The binder covers a surface of a MoaD/ThiS family protein from Sphingomonadales that runs from a group of strands, across neighbouring loops and the edge of a helix, to the C-terminal tail. Hydrophobic side chains lie along this surface, with charged ones around them. The binder is a helical minibinder of 93 residues.

Target sequence: MTDGKEARLQIELCGRLADPCGRVVEIAVPDAGLSVTAMLAALEQTHPALRQPLARGRIRACINEVVAPRDAWVAPGDLVALFPPVSGG

Starting binder sequence: SKAAQKRLKKDMEDLIKDIEALARATKGKASKEQLDAVKEKLSGLILALGEIFGVSKDDVDELLNMAKEAESLRQLKVAAVFLLDEIKDFMAQ

A model of the two together, with the target as the first chain:
């Protein structure tokens, strides 16, 4: 743990992702930020009820109104929304 | 049809541009009437998405509810951006 170098990140959970913990959750993140992959791991650790929903299929992450790949960087203060997969035909 | 898919993609792109313009014009503080107009348009495109790509009724209903429950232009834009990405993925299959 790096004292004084952690910040809070708010994450909006859309659709059925909101069922376990509500529409907005918060996690502790490094002040310098982290990847989407690391963010999802931290989210599962902080909110274990999200582990199964987040492990299912392709979760979309939108960072500051742009869909982002898993290696994209997320900074404290960014606007994050997660969406569950949509099953097509 | 491919023509219908391209039309839906363009319509979603146009909606995103309209939301961006409205957000600039209102400085992010759209009226309820303005939000409802965007929701109506987005819901129409969600219905078209379900018809064109064969999305299940349950998933279409969930997407419609997402649009209905949005409380801001930002949330509506983010939903539209997400759906545009889904449309592109469906078209690539």

All structures and binding outcomes here are computed, not measured. Each candidate is made from the parent sequence, the best design up to that point, and compared with it.

## Candidate 1

Annotation for E62→D with L63→G: predicted to be strongly affinity-reducing. Both positions are in binder helix 3. D62 keeps the glutamate's contacts with target G15 and R16, including the salt bridge. G63 loses the leucine's contact with target V86, and binder F53 loses its backbone hydrogen bond to target G89. The glycine looks the likelier cause, though the pair is not separated.

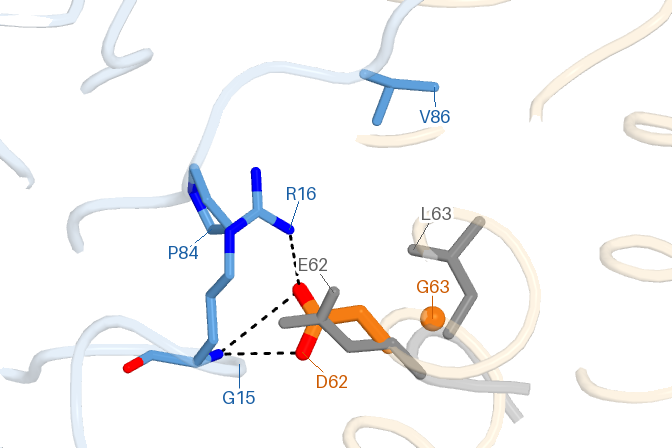
E62→D and L63→G near target G15, R16 and V86, with old side chains gray, new ones orange and target residues blue. Here and below, any dashes link polar atoms that lie close in one sampled model; the description keeps to bonds found in a majority of the models.

## Candidate 2

Predicted affinity for the target after E62→K: reduced. The glutamate lies against target G15 and holds R16 by a salt bridge and a hydrogen bond to its backbone. Lysine makes no lasting contact, probably because the arginine repels it.

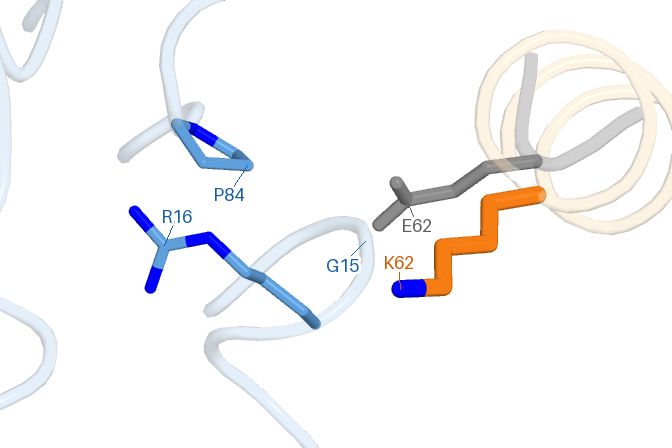
E62→K beside target G15, R16 and P84.

## Candidate 3

Entry note: the R74→N variant is predicted to bind far less tightly than the parent sequence. In binder helix 4, R74 pairs with target E12 and rests against E65. Asparagine hydrogen-bonds to E65 but gives up the E12 salt bridge, and binder D89 also loses its bridge to target R58. Lost reach and charge may both contribute.

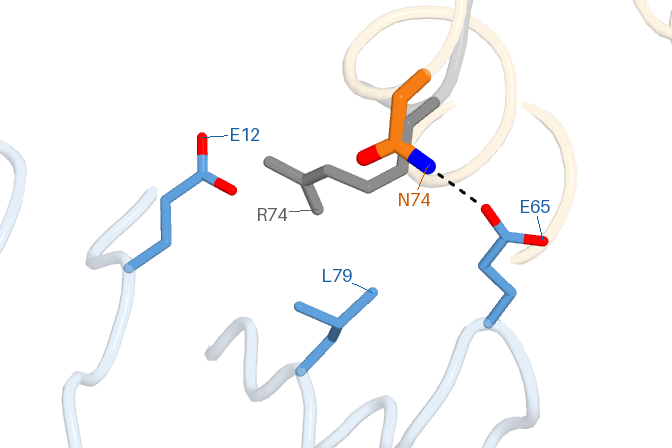
R74→N among target E12, E65 and L79.

## Candidate 4

M66→L with K77→H in the binder leaves predicted binding about as is. In helix 3, L66 keeps the contact with target F83 and adds C14. In helix 4, H77 replaces the lysine's salt bridge to target E65 with a hydrogen bond. A gain may offset a loss, or both may matter little. Neither mutation is kept.

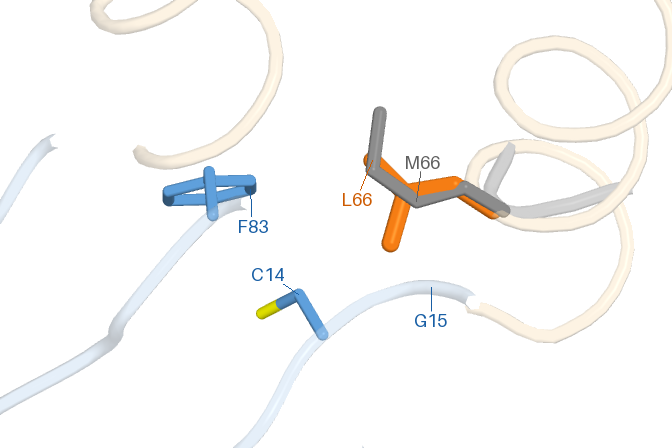
M66→L near target C14, G15 and F83.

## Candidate 5

Summary line: L63→H and predicted binding. Direction: downward. Leucine sits against target V86, whereas histidine only grazes it. The rigid ring seems to fit poorly beside the target's tail.

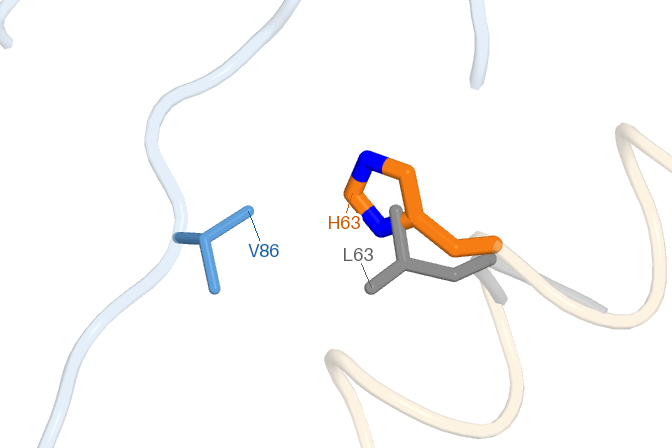
L63→H beside target V86.

## Candidate 6

Annotation for D59→F with E69→D: strongly affinity-reducing in the prediction. Both lie in binder helix 3. F59 trades the aspartate's hydrogen bond to the backbone of target S87 for contact with V86, while D69 gains a backbone hydrogen bond with target R23. Binder G54 and L63 lose their tail contacts, suggesting that the ring disturbs how the tail lies.

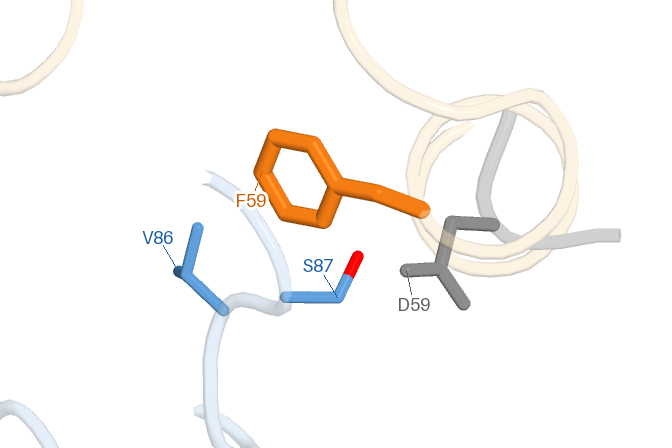
D59→F next to target V86 and S87.

## Candidate 7

Computed affinity after D59→E with E86→D: reduced. Binder E59 still bonds to the backbone of target S87, and D86 in helix 4 still pairs with target R60, though it no longer lies along that side chain. Other contacts shift in both directions. Since the charges are preserved, side-chain length may matter at one or both positions.

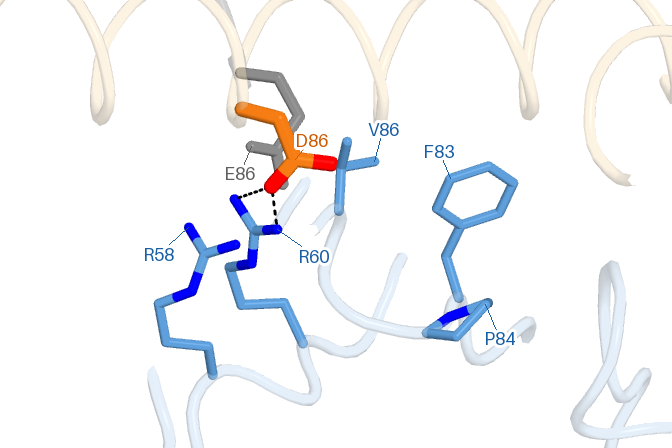
E86→D with target R58, R60, F83 and V86.

## Candidate 8

Entry note: the variant with K77→G and F90→L is expected to bind far less tightly than the parent sequence. In the parent's helix 4, K77 forms a salt bridge with target E65, and F90 covers target V86 and G88. The variant cannot be placed reliably on the target, so its contacts are unknown. Weakening both ends of this helix's grip is a plausible cause.

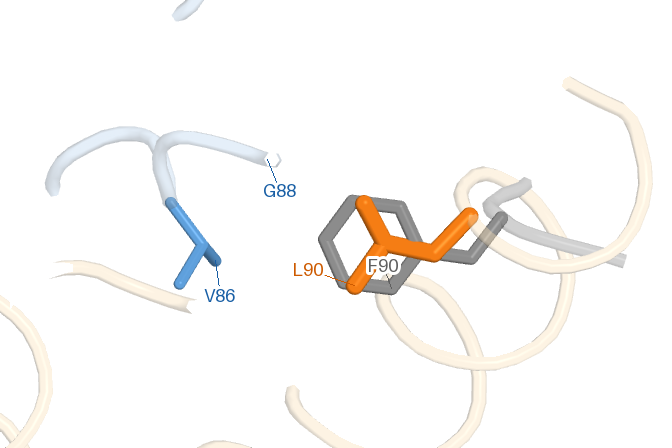
F90→L near target V86 and G88.

## Candidate 9

D59→Y with E86→D in the binder greatly weakens modelled binding. Y59 touches target V86 and S87 but lacks the hydrogen bond to the S87 backbone, while D86 retains the salt bridge to target R60. Candidate 7 shares D86 and suffers less, which suggests that an aromatic ring at 59 costs more than a longer acid.

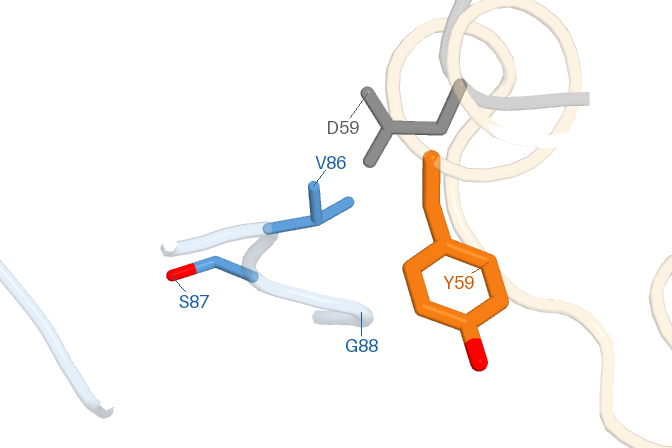
D59→Y along target V86, S87 and G88.

## Candidate 10

Summary line: L63→N with V78→T, and predicted binding. Direction: sharply upward. N63 stays against target V86 and adds a hydrogen bond to its backbone. In helix 4, T78 keeps the valine's contacts with target C62 and F83 but leaves E65.

The tail contacts also rearrange: binder D59 gains a bond to the backbone of target G88, while binder F53 and G54 release target G89. A small amide may satisfy exposed backbone in a way that leucine, glycine and histidine do not here, but neither mutation is tested alone. Both enter the parent sequence.

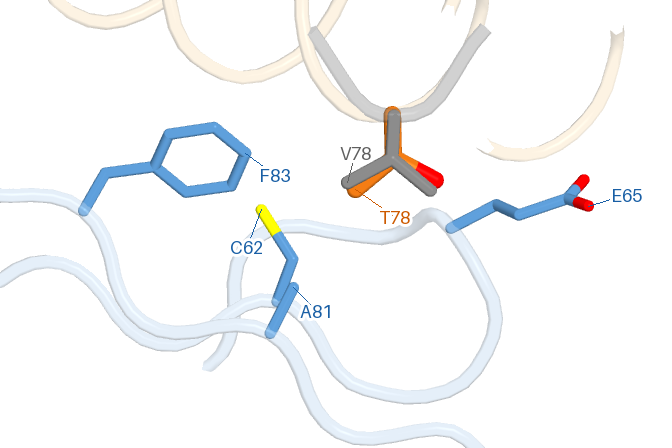
V78→T among target C62, E65, A81 and F83.

## Candidate 11

Annotation for R74→H: predicted to be affinity-enhancing. In this parent, R74 touches target E65 and L79 and has no salt bridge to E12. Histidine keeps both contacts and adds a hydrogen bond to E65, while binder E71 gains a salt bridge to target R23. The ring may help by combining packing with the hydrogen bond, where asparagine offered only the bond. H74 is carried forward.

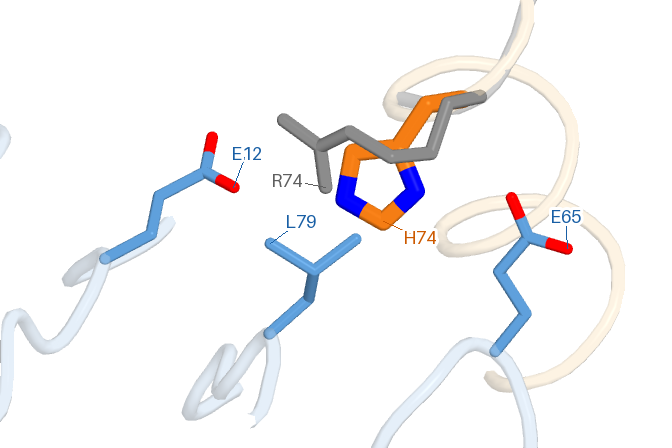
R74→H with target E12, E65 and L79.

## Candidate 12

Predicted affinity after L47→E with E86→V: improved. Position 47, in binder helix 2, has no persistent target contact before or after. Binder V86 stays against target R60 and V86 but gives up the glutamate's salt bridge and hydrogen bond. Binder F53 and G54 regain their backbone bonds to target G89, so the tail may be better seated, though the credit cannot be divided. Both mutations join the parent sequence.

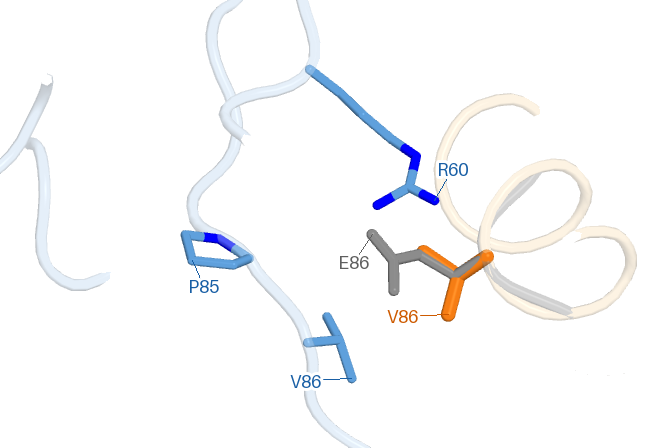
Binder E86→V against target R60, P85 and V86.

## Candidate 13

Entry note: the variant with D59→N and V86→E is modelled to bind less tightly than the parent sequence. N59 keeps the bond to target S87 but loses the salt bridge that D59 now makes with target R16. Binder E86 recovers its bridge to target R60, yet the backbone bonds to target G89 disappear. Either loss could account for the decline.

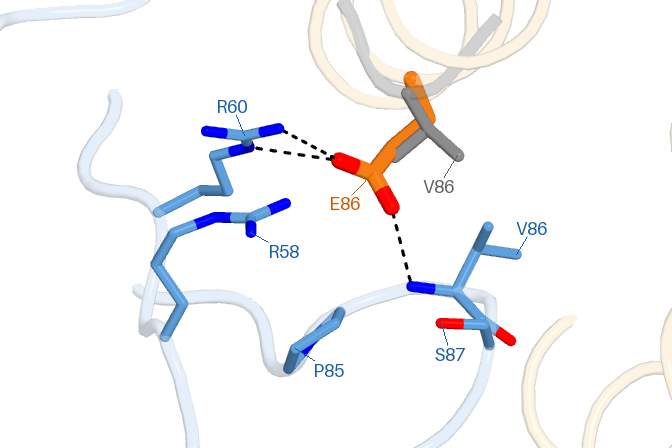
Binder V86→E near target R58, R60, V86 and S87.

## Candidate 14

H74→R with A79→L in the binder leaves computed binding essentially unchanged. R74 still touches target E65 but loses the hydrogen bond to it and the contact with target L79. Binder position 79, in helix 4, only brushes target F83 with either side chain. New contacts from binder M66 to target G15 and P84 may compensate. The parent sequence stands.

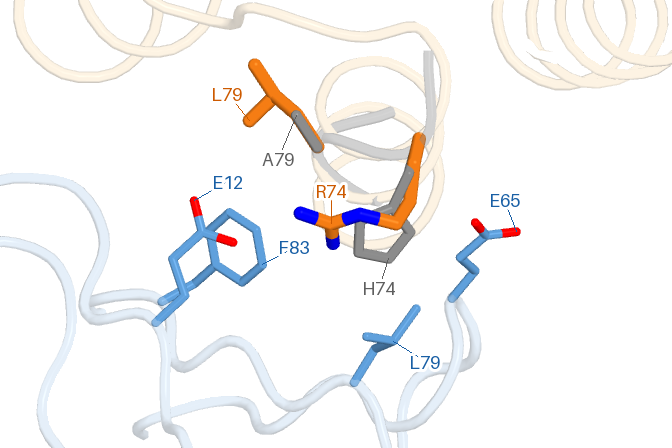
H74→R and A79→L with target E12, E65, L79 and F83.

## Candidate 15

Summary line: E69→D with F82→S, and predicted binding. Direction: none evident. Binder position 69 stays at the fringe of target R23. In helix 4, S82 keeps contact with target F83 but loses R60 and V86, while binder M66 gains target C14 and G15. The contacts do not fully explain why losing the ring costs so little. Neither mutation is kept.

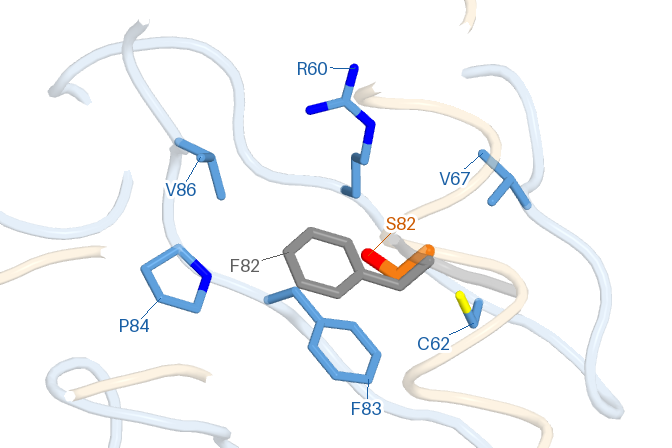
F82→S facing target R60, C62, F83 and V86.

## Candidate 16

Annotation for E71→Y with K77→R: predicted to be strongly affinity-reducing. In the binder loop before helix 4, Y71 loses the glutamate's marginal contact with target R23. R77 preserves the salt bridge to target E65 and adds a bond to its backbone. These contacts do not explain so large a drop.

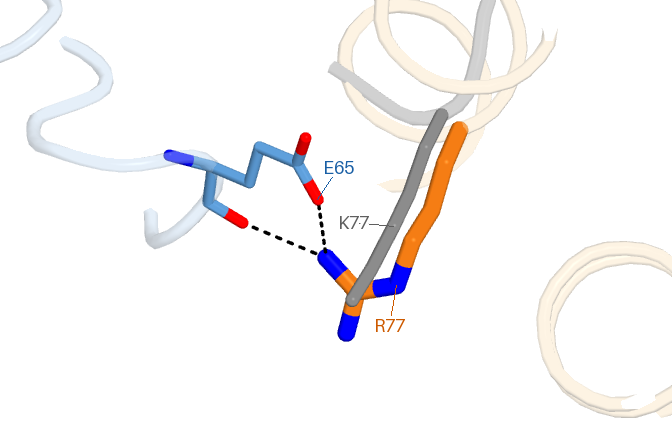
K77→R beside target E65.

## Candidate 17

Modelled affinity after D59→F: reduced. Phenylalanine leans on target V86 but forfeits both the salt bridge to R16 and the hydrogen bond to S87. Binder F53, V55 and F82 also lose tail contacts. This single mutation supports the inference that hydrophobic bulk cannot replace the aspartate's polar bonds.

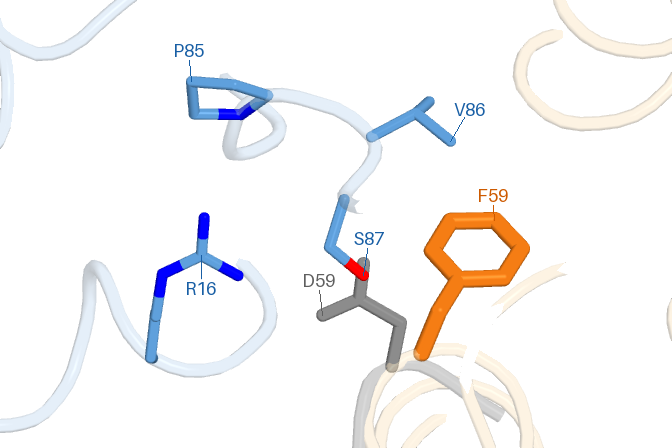
D59→F near target R16, V86 and S87.

## Candidate 18

Entry note: the binder's V86→K variant is predicted to bind less tightly than the parent sequence. Lysine keeps contact with target V86 but loses R60. Nearby, binder D85 stops lying against target R60, and binder D89 loses its bridge to target R58. A positive charge probably unsettles this pair of arginines.

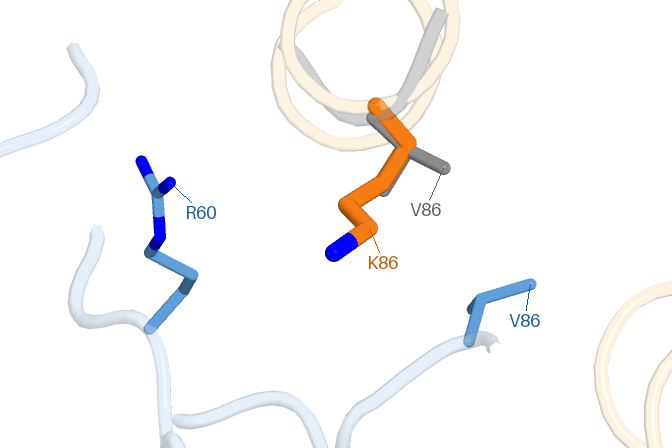
Binder V86→K beside target R60 and V86.

## Candidate 19

F82→V in the binder leaves predicted binding much as it is. Valine keeps target R60 and F83 and exchanges V86 for C62, while binder M66 again reaches target C14 and G15. As with serine, the interface seems to adjust around a smaller residue. The parent sequence retains F82.

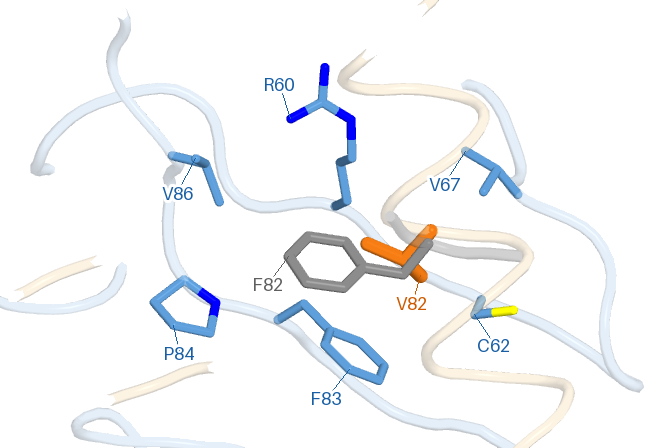
F82→V facing target R60, C62, F83 and V86.

## Resulting design

The best design is candidate 12, which carries L47→E, L63→N, R74→H, V78→T and E86→V. It is predicted to bind far better than the starting design, and its interface is modelled with confidence.

Final binder sequence: SKAAQKRLKKDMEDLIKDIEALARATKGKASKEQLDAVKEKLSGLIEALGEIFGVSKDDVDENLNMAKEAESLHQLKTAAVFLLDVIKDFMAQ

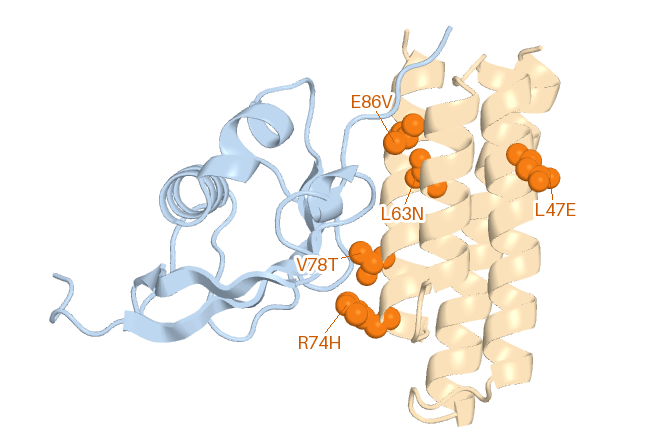
The final complex, with the target pale blue, the binder pale orange and the side chains that differ from the start as orange spheres.

## What the predictions favor

Along the target's tail, the predictions favor hydrogen bonds to the backbone together with hydrophobic cover for target V86. Binder D59 bonds to target S87 and pairs with R16, and every candidate that replaces it fares worse. The backbones of binder F53 and G54 hold target G89, while binder V55, V86 and F90 supply the cover. Asparagine at 63 is favored jointly with threonine at 78, which sits on target C62 and F83. Valine at 86 is likewise favored jointly with glutamate at 47.

Around the edge, the predictions favor complementary polar groups: acids at binder 62 for target R16 and at binder 85 and 89 for target R58 and R60, with histidine at 74 and lysine at 77 for target E65. Binder position 82 tolerates smaller side chains.

The predictions disfavor aromatic rings at binder 59, lysine at 62 or 86, histidine at 63 and asparagine at 74. Glycine at 63 or 77 and the pair E71→Y with K77→R also look unfavorable, though that evidence comes only from double mutations.